# Fitting an antibody to a RelE/ParE family toxin

How does one binding surface deal with exposed charges, greasy side chains and bare backbone all at once? That is the problem posed by this site on a type II toxin-antitoxin system RelE/ParE family toxin. It spans strands and helices, mixing arginines and acidic residues with hydrophobic groups of very different sizes.

The target sequence: MCAQVKRLIFRAAATADLRAIARSTRADWGDEQAATYVAALRLSIKSLLQFGQRFPQHEETHRGLRKMRSGHHLVFYLVADDVVEIVRILHERMDTGARLGE

The starting antibody Fv: VH: QVQLQESGPGLVKPSETLSLTCTVSGYSISSGNFWGWIRQPPGKGLEWIGSILHSGRTYYNPSLKTRVTISVDTSKNQFSLKLSSVTAADTAVYYCARTQYDEDWGVVGSLSDFDIWGQGTMVTVSS VL: QSALTQPPSASGSPGQSVTISCTGTSSDGDALDGVSWYQQHPGKAPKLMIYEVDERPSGVPDRFSGSKSGNTASLTVSGLQAEDEADYYCSSEDSNRTVVFGGGTKLTVL

The two are predicted to dock like this:
Amino acid sequence: MCAQVKRLIFRAAATADLRAIARSTRADWGDEQAATYVAALRLSIKSLLQFGQRFPQHEETHRGLRKMRSGHHLVFYLVADDVVEIVRILHERMDTGARLGE
Amino acid sequence: QVQLQESGPGLVKPSETLSLTCTVSGYSISSGNFWGWIRQPPGKGLEWIGSILHSGRTYYNPSLKTRVTISVDTSKNQFSLKLSSVTAADTAVYYCARTQYDEDWGVVGSLSDFDIWGQGTMVTVSS
Amino acid sequence: QSALTQPPSASGSPGQSVTISCTGTSSDGDALDGVSWYQQHPGKAPKLMIYEVDERPSGVPDRFSGSKSGNTASLTVSGLQAEDEADYYCSSEDSNRTVVFGGGTKLTVL
């Protein structure tokens, strides 16, 4: 008997964030190190399908919004029965309130 | 070969419910794509009606939300549109479509990147 | 519901380049981060030409390219050919998970 499979869904802004991270890490560190960093970020995000409710909620912006650190970035996401929705992926030094639309 | 095909009545009377079905062949509707309905009145532009995941999760155009229901039947590999209380303004070609699925991430991406469309079916609202 | 504004028409001669704009109602460029472009010939379904601002699906010629600057996305068709004559629509997902289409641009090849 198969367990319910959650899907990752990305908001358009989160997809753009991911692509910007890939470009900037390649520009700063070169192809090999950037590929390693992005791969680690990918694995961290995919882990949310199983462990997404283990991270604290980000209480200053949206009800239910959760935050996970991966390297120098914070992944903001929501968890539902059928999906994990990636809302934004922001650098740890960014003003997360302003970037999350507060 | 992935194909989407719209089916349903081409003529609907005012105040009644428009009902369409999209049959997906060559691909499983459970693969995690968004499955959408888009319409185009004759000589006019495209308007998104709504989309659904195989789980039953829906996203609707706010301008139509009170009149629209989209549903999925994974056992028949189909999804459907019902639009209630139709008027002449609902006369259009109706398309079903799917969004892309990123196999590397296992993710359903943007709601607006429909890569496979049906041929469309004309629905006329007339007495 | 957000609006996307496109010019109603554009034209160019064979071999030339034509750029079609798509402007959002927000001054925040994030609304266009996921912009897609569709080509539609008369009587046919739309075809996805560009997604995610500048990504090209398999089978779309590289003379179709996309870009974004500020609150405006652009589709550029270089090396214009007769078969490029069609209607072109931009589309994006707004912050409320609503899909919006631009009004369309009729591209004429002279």

Binder residues carry a VH or VL label, and unlabeled residues belong to the toxin. Numbering runs sequentially along each chain, with no antibody scheme applied. In each trial, a script makes a swap in the best design so far, the incumbent. Every structure and change in binding here is a prediction, not a measurement.

## Trial 1: VH S31F

VH S31, in CDR-H1, only grazes the toxin's R7. The prediction is that phenylalanine renders the antibody less potent at binding than the starting design.

The ring finds no lasting contact with the toxin. Its bulk may be awkward here, but so small a change in contacts does not explain the loss.

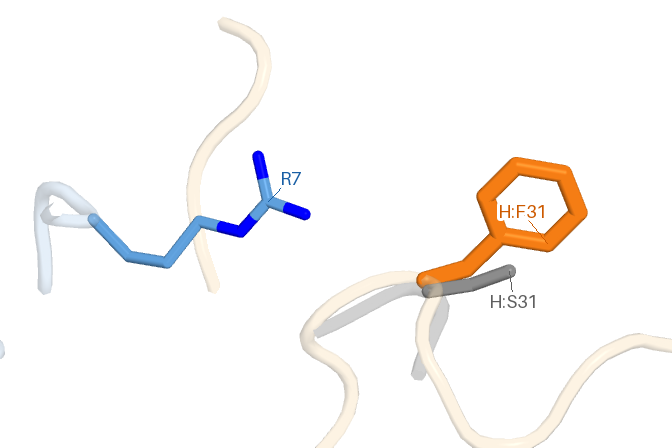
VH S31F beside target R7, with the old side chain gray, the new one orange and the target residue blue. Dashes in these pictures mark polar contacts in a single prediction; the text goes by what most predictions agree on, which may be fewer bonds.

## Trial 2: VH W105V

VH W105, in CDR-H3, rests against F10, L18, R42 and I45. Under the swap to valine, the modelled interface becomes weaker.

Valine manages only a brush with R42. It is probably too small to cover this largely hydrophobic patch, and a new contact between VH Y101 and R7 does not make up the difference.

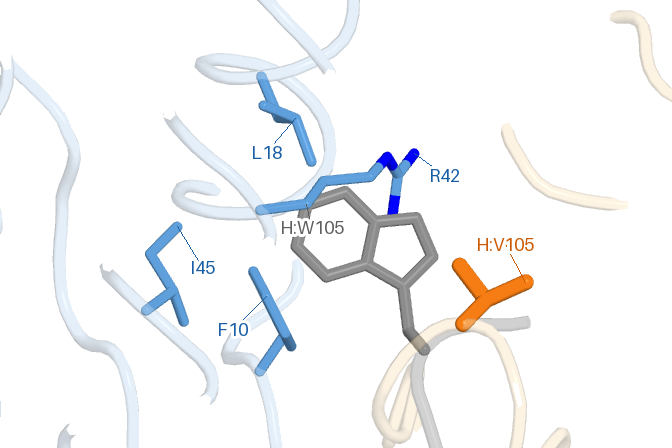
VH W105V with target F10, L18, R42 and I45.

## Trial 3: VL E55Y

VL E55, in CDR-L2, lies against R19 and forms a salt bridge with it. So, tyrosine versus the incumbent: the variant is predicted to bind more weakly.

Tyrosine still leans on R19 and hydrogen-bonds to it, but the charge pairing is gone. A neutral hydroxyl seems a poor substitute for a carboxylate here. The starting design stays.

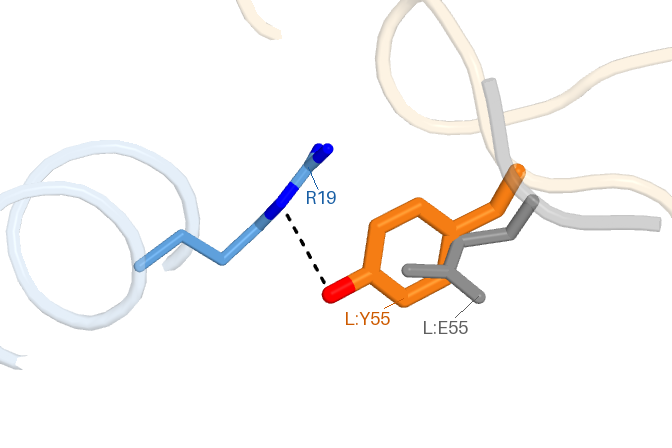
VL E55Y next to target R19.

## Trial 4: VH H54D

VH H54, in CDR-H2, sits against R7 on a toxin strand. Here's the deal with the aspartate variant: it is predicted to bind better.

Aspartate forms a salt bridge with R7. Histidine is mostly neutral at physiological pH, so giving the arginine an opposite charge is the likely source of the gain. VH H54D joins the incumbent.

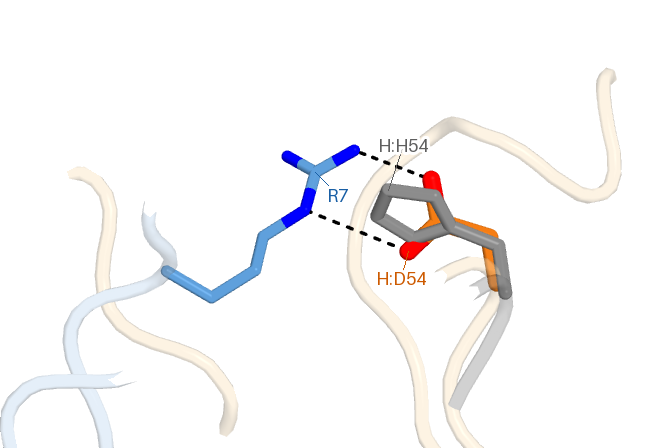
VH H54D next to target R7.

## Trial 5: VH Q100I

VH Q100 belongs to CDR-H3 but has no persistent contact with the toxin. With isoleucine in place, predicted binding is maintained.

Isoleucine does not engage the toxin either. Nearby, VH V107 and VH G109 gain backbone hydrogen bonds, while VH W105 loses one and VH V107 loses packing. These shifts may cancel, and the swap is dropped.

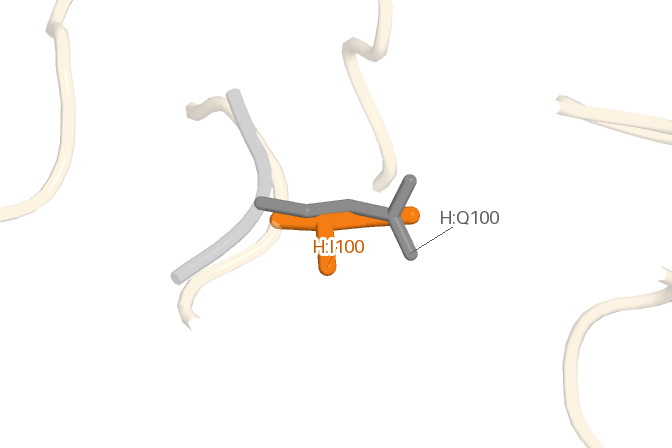
VH Q100I, with no target residue near enough to draw.

## Trial 6: VL G34L

VL G34, in CDR-L1, scarcely reaches A12. The computed effect of leucine on binding is favorable.

Leucine settles against A12, T15 and A16, small residues on a toxin helix. It plausibly fills space that glycine leaves empty, burying nonpolar surface. VL E93 also gains a hydrogen bond to the A12 backbone, though some VH contacts slip away. The incumbent now carries VH H54D and VL G34L.

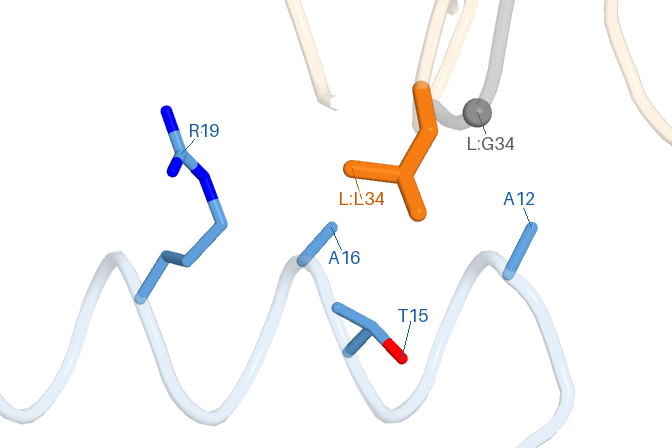
VL G34L with target A12, T15, A16 and R19.

## Trial 7: VH D54E

VH D54 holds the salt bridge to R7. Lengthening it to glutamate is expected to leave the antibody about as potent a binder as the incumbent.

The bridge survives, and VH L53 now meets R7 too. Charge appears to matter more than exact reach. A tie does not displace the incumbent, so aspartate stays.

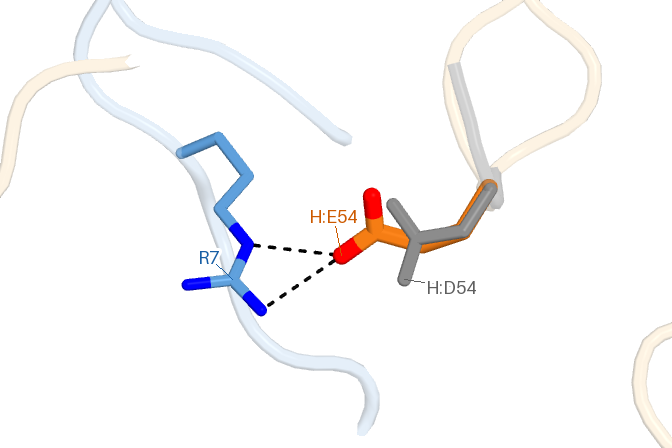
VH D54E next to target R7.

## Trial 8: VL R97Y

VL R97, in CDR-L3, forms a salt bridge with E85 but also presses against the like-charged R11. Under the swap to tyrosine, the modelled interface becomes neither stronger nor weaker.

Tyrosine touches both residues and hydrogen-bonds to E85. Removing a repulsion along with an attraction may be an even trade. Arginine is retained.

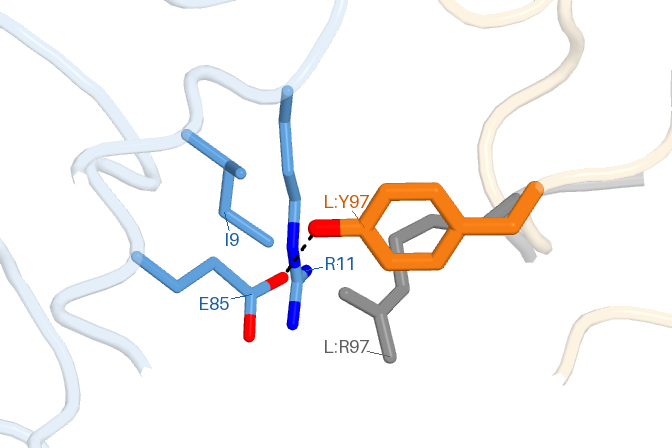
VL R97Y with target I9, R11 and E85.

## Trial 9: VH V107W

VH V107, in CDR-H3, lies against the strand residues L8 and F10. So, tryptophan versus the incumbent: they are predicted to bind about the same.

The larger side chain keeps those contacts and reaches R42, but VH W105 lets go of L18 and I45. The two tryptophans may be competing for one patch. Valine stays.

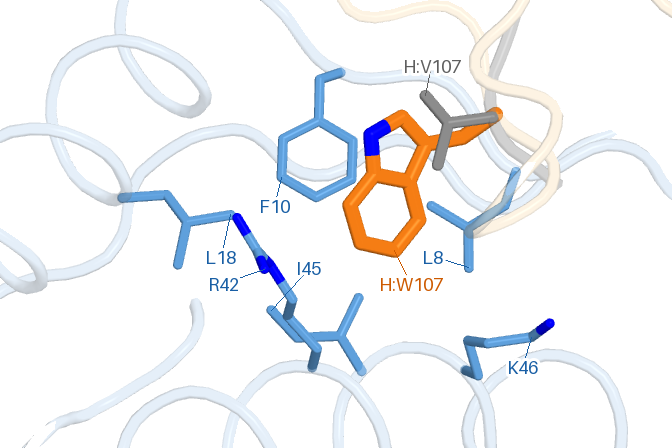
VH V107W with target L8, F10, L18, R42, I45 and K46.

## Trial 10: VH W105Y

In the incumbent, VH W105 touches F10, L18, R42, I45 and K46. The story with the tyrosine variant is that its computed binding is about the same.

Tyrosine sits differently, against R42 and L43, and its smaller footprint does not readily explain the tie. Perhaps an aromatic ring provides useful coverage that valine cannot. Tryptophan is kept.

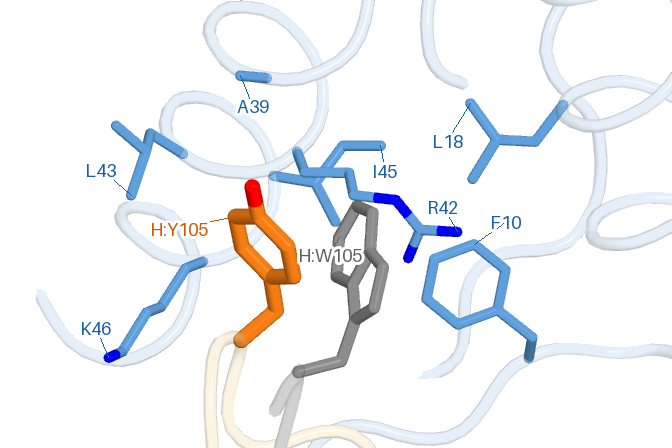
VH W105Y with target F10, L18, A39, R42, L43, I45 and K46.

## Trial 11: VH V107I

This swap adds one carbon to VH V107, the valine resting on L8 and F10. With isoleucine applied, binding is predicted to hold steady.

Isoleucine keeps only F10, while VH W105 shifts from L18 and I45 to L43. As with tryptophan here, extra bulk seems to rearrange the loop's contacts for no net benefit. The incumbent stands.

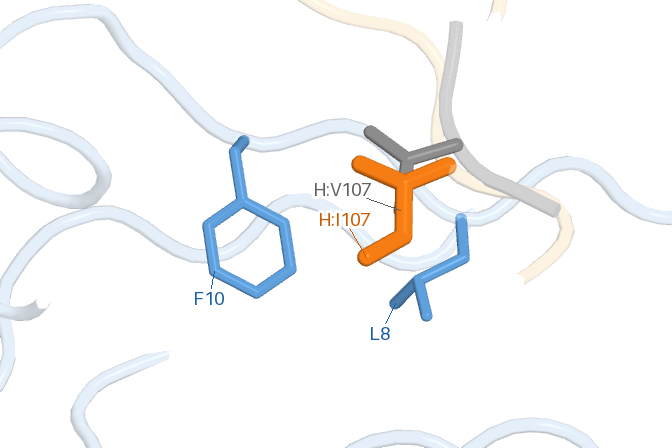
VH V107I with target L8 and F10.

## Trial 12: VL L32M

VL L32, in CDR-L1, makes no sustained contact with the toxin. The predicted effect of methionine on binding is essentially null.

Methionine also stays clear of the target. Exchanging hydrophobic side chains outside the contact surface probably changes little that the toxin can feel, and leucine remains.

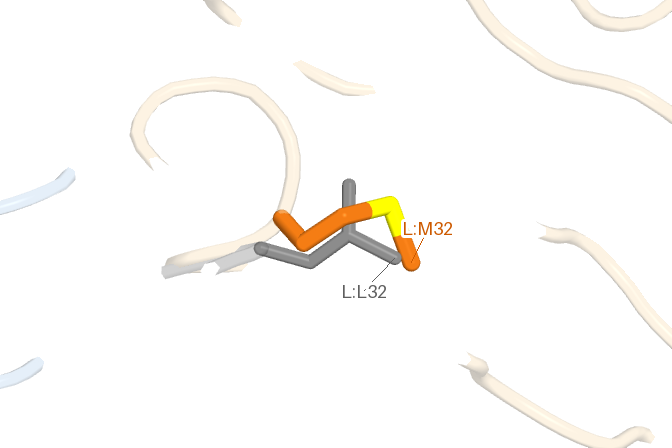
VL L32M, with no target residue within drawing range.

## Trial 13: VH G106Y

VH G106, in CDR-H3, just brushes L8. By the prediction, tyrosine leaves the antibody roughly as potent at binding as the incumbent.

The new residue reaches V5, K46 and L49, and its backbone hydrogen-bonds to that of L8. However, VH W105 trades L18 and I45 for L43, and VL E93 loses its hydrogen bond to A12. The gains and losses plausibly offset each other, so glycine stays.

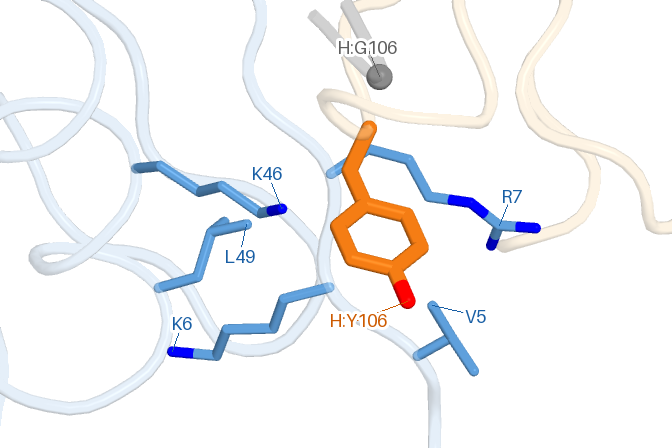
VH G106Y with target V5, K6, R7, K46 and L49.

## Trial 14: VL S95T

VL S95, in CDR-L3, has no regular partner on the toxin. Under the swap to threonine, the computed strength of the interface is about unchanged.

Threonine only skims E102, the toxin's terminal residue, which is probably too glancing a contact to matter. Some packing appears elsewhere without a clear benefit, and the swap is not kept.

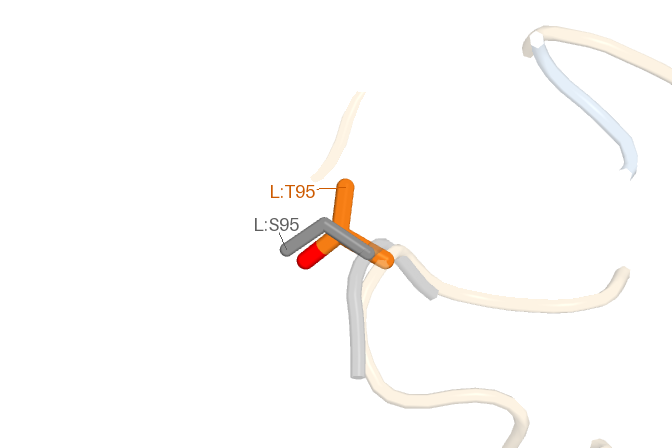
VL S95T, with no target residue close enough to be shown.

## Trial 15: VH W105F

VH W105 spans F10, L18, R42, I45 and K46 with its double ring. So, phenylalanine versus the incumbent: their predicted binding is about equal.

The single ring keeps all those partners except L18. Together with the tyrosine and valine results, this suggests that the position needs a broad aromatic face, though not necessarily tryptophan's. The incumbent is unchanged.

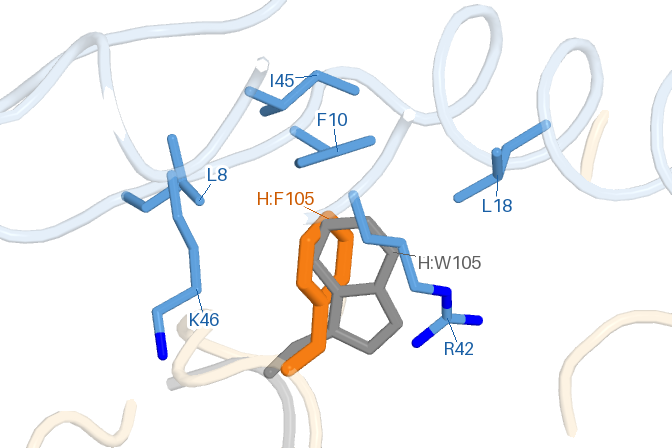
VH W105F with target L8, F10, L18, R42, I45 and K46.

## Trial 16: VL L34F

VL L34 covers A12, T15 and A16 on the helix. With phenylalanine in its place, predicted binding is reduced.

The ring holds on to A12 alone. Among other shifts, VH V108 loses its backbone hydrogen bond with L8, and VH V107 leaves F10. A rigid ring may fit this space badly enough to disturb CDR-H3, whereas glycine underfills it. Leucine stays.

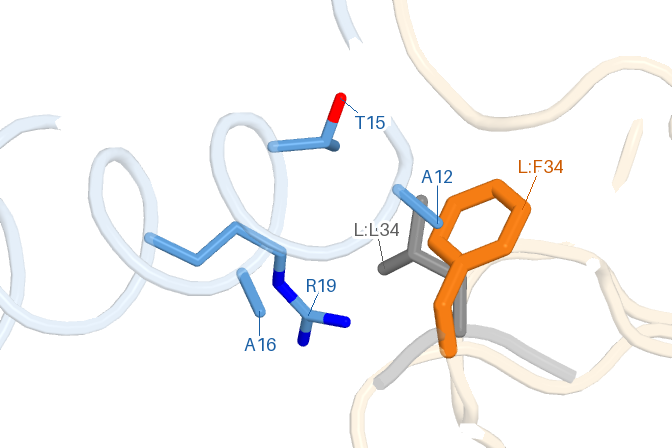
VL L34F with target A12, T15, A16 and R19.

## Trial 17: VL E93D

VL E93, in CDR-L3, lies against A12 and hydrogen-bonds to its backbone. Here's the deal with the aspartate variant: it is expected to bind about the same.

The shorter acid hardly reaches A12, and VL R97 comes away from R11. Those contacts apparently contribute little on balance. Glutamate is retained.

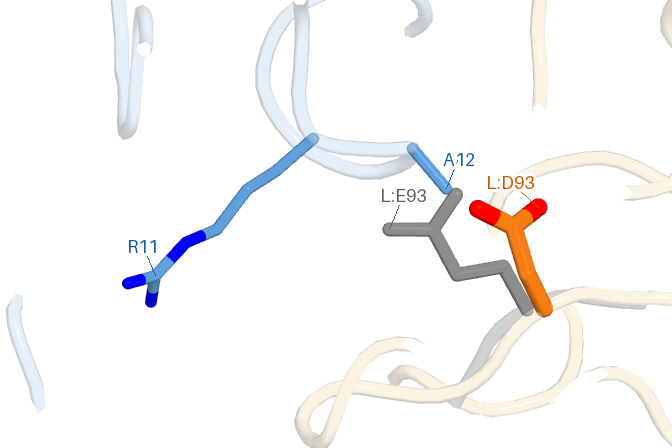
VL E93D with target R11 and A12.

## The best design and what this target wants

The overall best design carries VH H54D and VL G34L. It is predicted to bind far better than the start, and its interface is modelled with confidence.

Its sequence: VH: QVQLQESGPGLVKPSETLSLTCTVSGYSISSGNFWGWIRQPPGKGLEWIGSILDSGRTYYNPSLKTRVTISVDTSKNQFSLKLSSVTAADTAVYYCARTQYDEDWGVVGSLSDFDIWGQGTMVTVSS VL: QSALTQPPSASGSPGQSVTISCTGTSSDGDALDLVSWYQQHPGKAPKLMIYEVDERPSGVPDRFSGSKSGNTASLTVSGLQAEDEADYYCSSEDSNRTVVFGGGTKLTVL

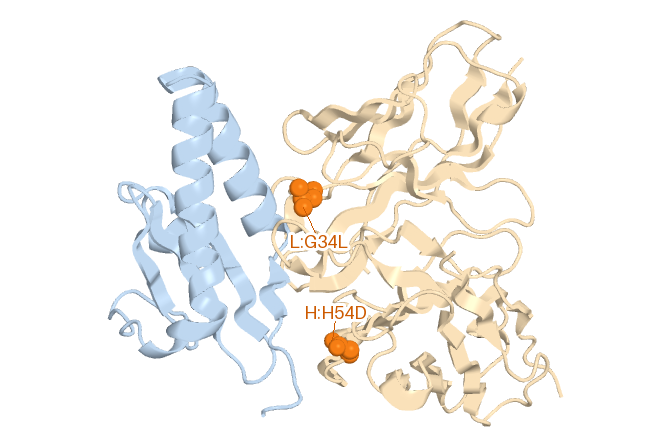
The final complex, with the target pale blue, the binder pale orange and the side chains from VH H54D and VL G34L as orange spheres.

The predictions favor acids opposite the toxin's R7 and R19. Either aspartate or glutamate serves at VH 54, facing R7, while VL E52, VL D54 and VL E55 all form salt bridges with R19. The toxin's own acids are met by VH S55 and VH R57 at D82, both untested, and by VL R97 at E85, where tyrosine does about as well.

On the nonpolar surfaces, the predictions favor matching size and shape. VL 34 does best with leucine, of the residues tried, against A12, T15 and A16. VH 105 wants an aromatic ring in the patch around F10 and R42. Valine is enough at VH 107, next to the backbone hydrogen bond that ties VH V108 to L8.

The predictions argue against shrinking VH 105 to valine, trading the charge of VL E55 for tyrosine, or placing phenylalanine at VL 34 or VH 31. Extra bulk at VH 106 or VH 107 is tolerated but brings no predicted gain, possibly because it draws VH W105 off L18 and I45. A new contact has to be weighed against the ones it displaces.